# Substitutions in a minibinder against a Parasutterella S26 peptidase domain

The starting design is a 72-residue minibinder that lies across a peptidase S26 domain-containing protein from Parasutterella.

Target: MSRMKAHPRVFWHRLKDHVRRFGWIWLAVFLILSLVNHRWHLALNRSHSLPFKLFAIERGQKEVKVGDYVAFEPKPSAVGGYRLTFIKEVGCGPGQTLTRENRTFYCDGKELTTAKERALNGNPLVATQPQVLGEDQYFVRGTHKDSYDSRYEAFGLIDRCRFSGKAHPLF

Starting binder: DLEIILYMFRLINEYFYRNGRPLFQLVVDPDPDDIDDIPRLVRRVRDEIEDNPFLRFLFSDGGVYRGLRRVR

Here is the predicted structure of the unmutated complex.
Amino acid sequence: MSRMKAHPRVFWHRLKDHVRRFGWIWLAVFLILSLVNHRWHLALNRSHSLPFKLFAIERGQKEVKVGDYVAFEPKPSAVGGYRLTFIKEVGCGPGQTLTRENRTFYCDGKELTTAKERALNGNPLVATQPQVLGEDQYFVRGTHKDSYDSRYEAFGLIDRCRFSGKAHPLF
Amino acid sequence: DLEIILYMFRLINEYFYRNGRPLFQLVVDPDPDDIDDIPRLVRRVRDEIEDNPFLRFLFSDGGVYRGLRRVR
């Protein structure tokens, strides 16, 4: 709004004329967006953890399988006390067996990813322990070697209750 | 009139943002290196948004920091 203070009267006349001529179209646009936004929104991915740049988020869909993408908020302790939204791929789900050979993780014997020994700043990174995943536990991962995800103990497994929705890659 | 059209879209976008159901969300997950310096990550994201007219249009009026807020 502040950038329009230079010529406020001219702008408001243009706006009123536009609304008079096209207000019906804007109402239709708003109604369509309201209906769609009830179930869906878009997420722009600016991280390197996954190769996709745009996701459609299905709000509240928490039923996911291995290979699906999910949007979630990790526990604040995993991200320095911040409330951040992540999108990662499900690598291992409830009832499956997460194993580790050295620092490479496997889900029911299928290779997933490898935990780095140290961050680029030299800090050691502790790999998550092998376990059988609980009823609502998920191992989530990015495909990039520098992804911060369930391969590290500080991040940990993600509980289904933290999912905000299923993420569908668009491109 | 492009200026008016963009203004109308911005009003709609702000409405949904204010009502807790943003049309667009920005996802910027930190690397293991960024965890110790989240404020630097936030500055980097802010600079990226300000340098990109498309991102500036989508996020500049208060939506940028919602996903990057400190819990306290």

The binder's first helix rests against the target's F11, L15, W26 and F30. Its strand pairs with the target's L42 to R46, the following loop reaches the target's L125 and Y148, and its last helix meets the target's G81 to R83.

All structures and binding changes here are computational predictions, not measurements. Substitutions are always in the binder, and each variant is compared with the parent sequence, the best design so far.

## 1. What does I5K/Y7F/R21Y do?

The modelled interface holds level, so the parent sequence stays. In the first helix, K5 and F7 still touch the target's W26 and F11, respectively. In the loop, Y21 removes a positive charge beside the target's R59 but gives up a hydrogen bond to the target's H38 backbone, effects that may cancel.

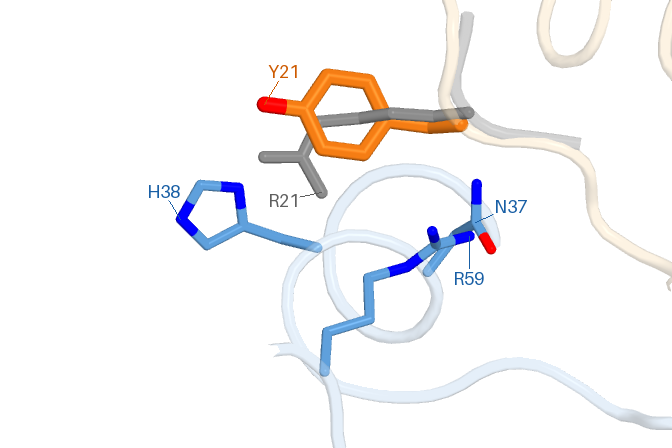
R21Y near the target's N37, H38 and R59, with the old side chain gray, the new one orange and target residues blue. Throughout, dashed lines are the polar contacts of just the one model drawn; the text counts only contacts that most of the models share.

## 2. How does I5Y/D31A/D36E fare?

It ties in silico and is set aside. The binder's Y5 trades the target's W26 for H18. In the loop, A31 stays peripheral, and the longer E36 preserves a hydrogen bond to the target's N123.

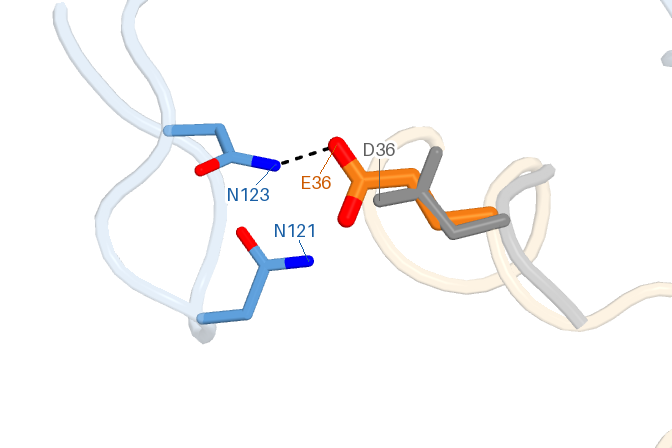
D36E with the target's N121 and N123.

## 3. What follows from I5W/M8S/D33L?

The variant is computed to be neutral and is not kept. The binder's large W5 spreads over the target's H18, F22 and W26, while the small S8 loses the target's V19. The binder's L33 cannot make aspartate's hydrogen bonds to the target's L120 and N121 backbone, suggesting these are expendable.

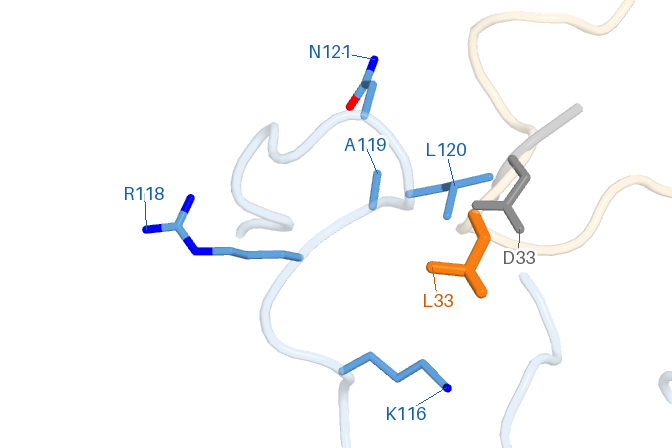
D33L beside the target's K116 and R118 to N121.

## 4. Does L23Q/V27T/E48D change anything?

Predicted binding is about the same, leaving the parent sequence in place. The binder's Q23 still pairs with the target's L42, and D48 retains the salt bridge to the target's R46. In the strand, T27 loses its backbone bond to that arginine, but its hydroxyl offers hydrogen bonds to the target's L44 backbone and N45, possibly compensating.

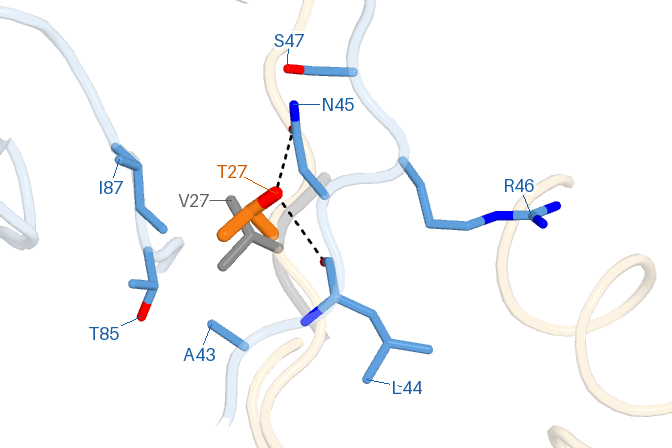
V27T among the target's A43 to S47, T85 and I87.

## 5. What about F9H/I12L/V27L?

The modelled interface deteriorates, and the variant is dropped. The binder's H9 largely leaves the target's W26, while L12 adds the target's L33. Like threonine, the binder's L27 loses the backbone bond to the target's R46, but it is bulkier and has no hydroxyl. It may fit the strand less well, though no substitution is isolated.

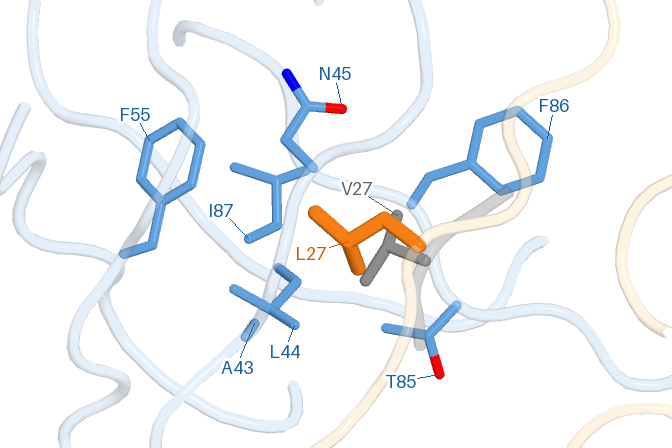
V27L with the target's A43 to N45, F55 and T85 to I87.

## 6. Where does E3D/P22L/Q25W lead?

This combination is computed to be unfavorable and is discarded. The binder's shorter D3 keeps its salt bridge to the target's R14 but loses F11, and L22 forfeits a backbone bond to the target's R59. In the strand, W25 remains paired but replaces hydrogen bonds to the target's H41 and T85 with bulky packing, perhaps a poor trade on this polar patch.

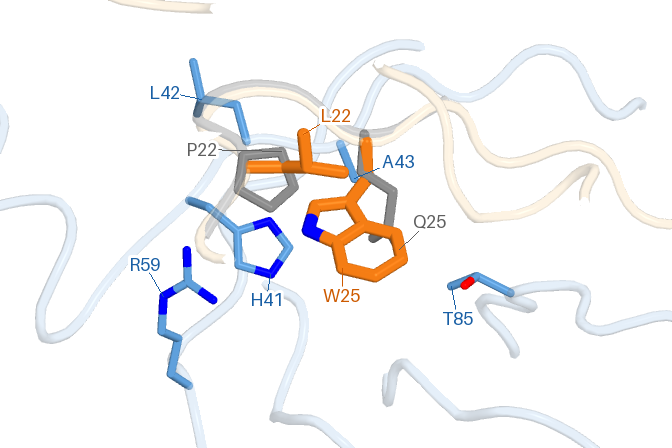
Q25W and P22L near the target's H41 to A43, R59 and T85.

## 7. How does I12R/R70M/V71Q compare?

It underperforms in silico by a wide margin, so the parent sequence stays. The binder's R12 loses the target's W26 and puts a charge against the hydrophobic F30 and L33, a plausible cost. In the last helix, M70 still meets the target's Y82, but Q71 loses that contact and the backbone bond to the target's G81.

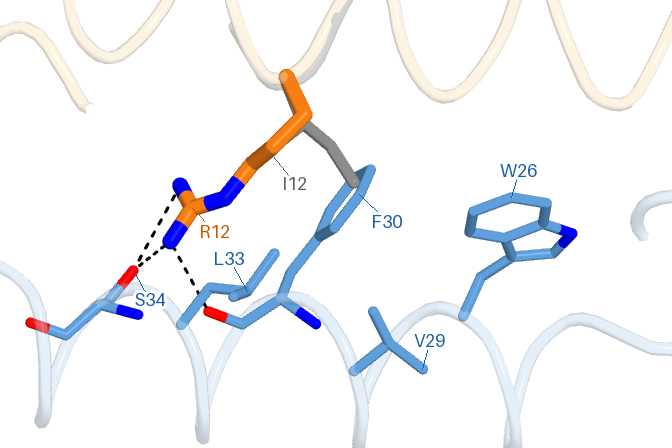
R12, introduced by I12R, beside the target's W26, V29, F30, L33 and S34.

## 8. What does F16Y/D29N/P39E bring?

The computed result is a draw, and nothing carries forward. The binder's Y16 keeps its aromatic packing and adds hydrogen bonds to the target's S34 and F30 backbone, while E39 bonds to the target's Y82. These gains may offset the uncharged N29 losing its salt bridge to the target's K88.

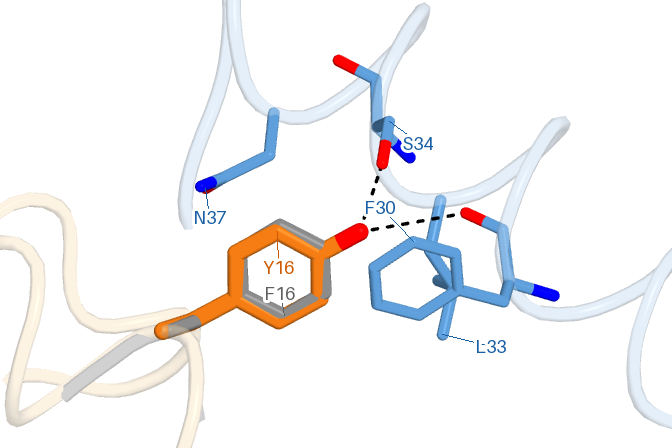
F16Y against the target's F30, L33, S34 and N37.

## 9. What happens with L23F/D29A/R69A?

The modelled interface is no better or worse, so the parent sequence remains. The binder's F23 extends onto the target's V36. Its A29 gives up polar links to the target's S47, S49 and K88, and A69 loses a backbone bond to the target's R83. The K88 salt bridge again looks dispensable.

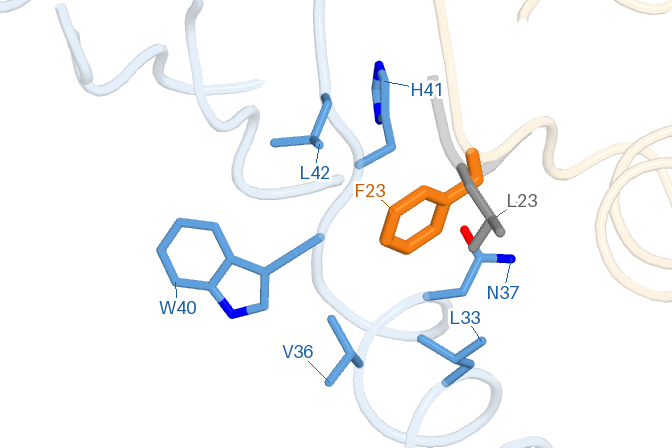
L23F with the target's L33, V36, N37 and W40 to L42.

## 10. What is the effect of F9A/D31H/D33R?

It performs like the parent sequence in silico and is not adopted. The binder's A9 only grazes the target's W26, suggesting that the ring's loss alone does not explain variant 5. In the loop, H31 finds a hydrogen bond to the target's H48, while R33 only skims the target's L120.

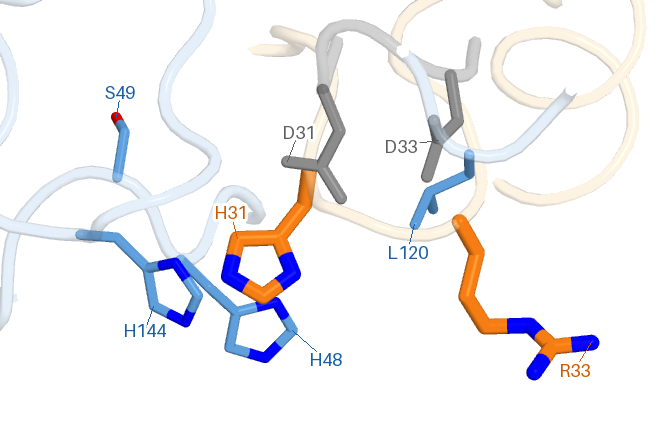
D33R and D31H near the target's H48, S49, L120 and H144, with the old binder laid onto the new pose.

## 11. How does L26K/P32H/F59W turn out?

The set is computed to be unfavorable and is left behind. The binder's H32 gains a backbone bond to the target's D146 and reaches K116 and Y152, while W59 settles on the target's L44. However, the binder's K26 puts positive charge beside the target's R46, and its D31 and D33 approach the acidic D146. Repulsion may outweigh the added contacts.

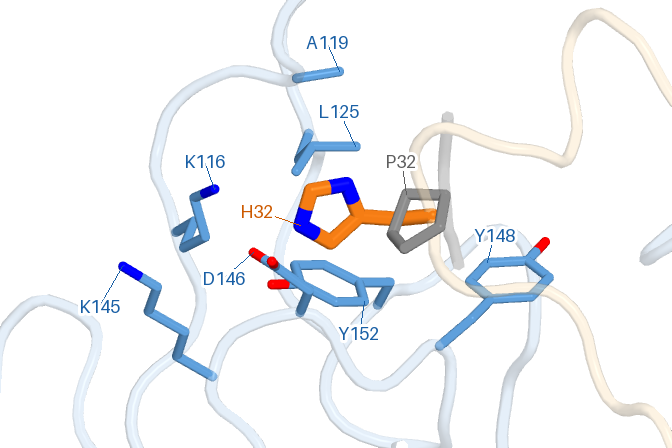
P32H among the target's K116, A119, L125, K145, D146, Y148 and Y152.

## 12. What comes of P32V/G67E/V71A?

The modelled interface improves, and this becomes the parent sequence. Unlike proline, the binder's V32 has a backbone NH to donate. It bonds with the target's D146 backbone and nestles against L125, Y148 and Y152. Histidine made that bond too, so valine's compact shape or the accompanying substitutions may matter.

The binder's E67 and A71 make only glancing contact. Alanine loses the backbone bond to the target's G81, so that loss alone probably does not explain variant 7.

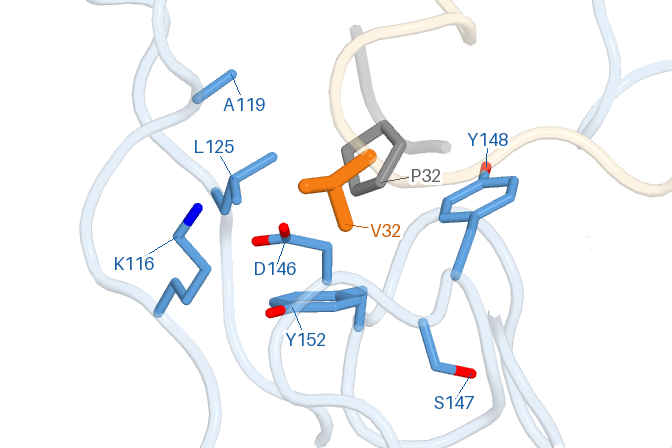
P32V among the target's K116, A119, L125, D146 to Y148 and Y152.

## 13. What does Y7H/V42L/G63P yield?

It outperforms in silico and becomes the new parent sequence. The binder's H7 still lies against the target's F11 and L15, L42 loosens contact with the target's Y82, and P63 has no lasting partner. The binder's I38 gains hydrophobic contact with the target's V79 and L84, but the contacts offer no clear explanation.

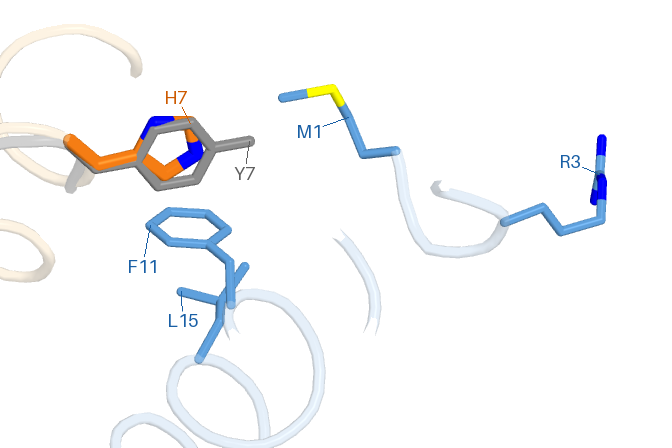
Y7H near the target's M1, R3, F11 and L15.

## 14. Does Y15F/Q25T/D34E make a difference?

It is computed to be about even and is not retained. The binder's F15 covers the target's F30 without needing a hydroxyl, and E34 stays clear of the interface. Unlike tryptophan, the small, polar T25 preserves the hydrogen bond to the target's H41, which may be why it is tolerated despite losing the one to T85.

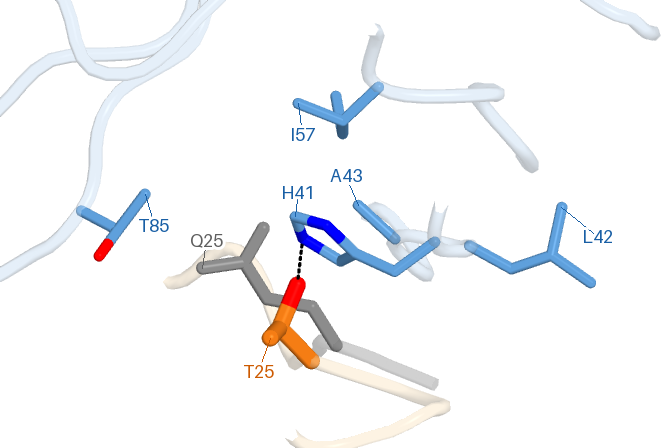
Q25T with the target's H41 to A43, I57 and T85.

## 15. What results from D29S/V32P/E67G?

The variant underperforms in silico, and the parent sequence stands. The binder's P32 loses the target's Y152 and the D146 backbone bond. Its G67 abandons contacts that glutamate makes in the parent sequence with the target's Y82 and R83. The binder's S29 loses the salt bridge to the target's K88, but similar losses were tolerated earlier, making the two reversions likelier causes.

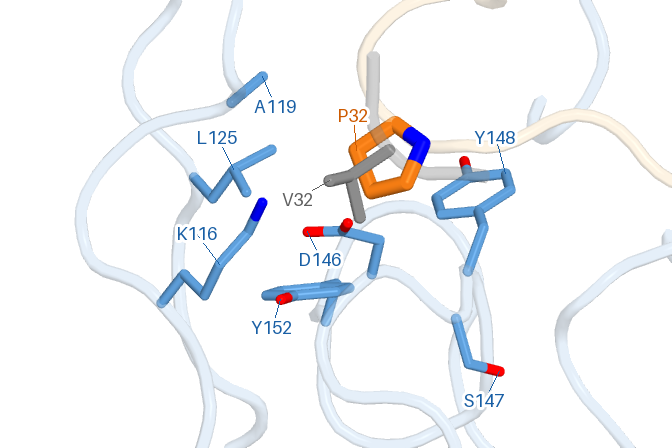
V32P among the target's K116, A119, L125, D146 to Y148 and Y152.

## The resulting design and what the target favors

The best design is variant 13, carrying Y7H/P32V/V42L/G63P/G67E/V71A. It outperforms the start in silico, with a confidently predicted interface.

Final binder: DLEIILHMFRLINEYFYRNGRPLFQLVVDPDVDDIDDIPRLLRRVRDEIEDNPFLRFLFSDGPVYRELRRAR

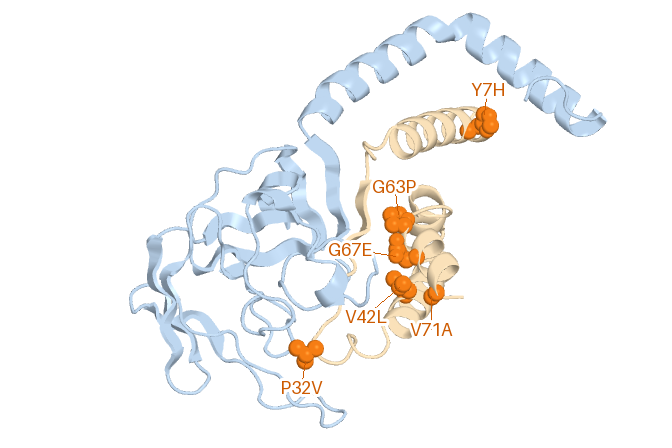
The final complex, with the target pale blue, the binder pale orange and side chains that differ from the start as orange spheres.

Because substitutions come in groups, individual preferences remain inferences. The predictions favor a hydrophobic first helix, with the binder's I12 on the target's W26 and F30 and an aromatic residue at binder position 16. They also favor a strand paired with the target's L42 to R46, with glutamine or threonine at binder position 25 and valine or threonine at 27.

Further along, the predictions favor the binder's compact V32, bonded to the target's D146 backbone, together with E67 beside the target's Y82 and R83. Binder positions 5, 23, 31 and 33 appear permissive. The models caution against charge at binder position 12, bulk at 25 or 27, a positive residue at 26 beside the target's R46, and a return to proline at 32 with glycine at 67.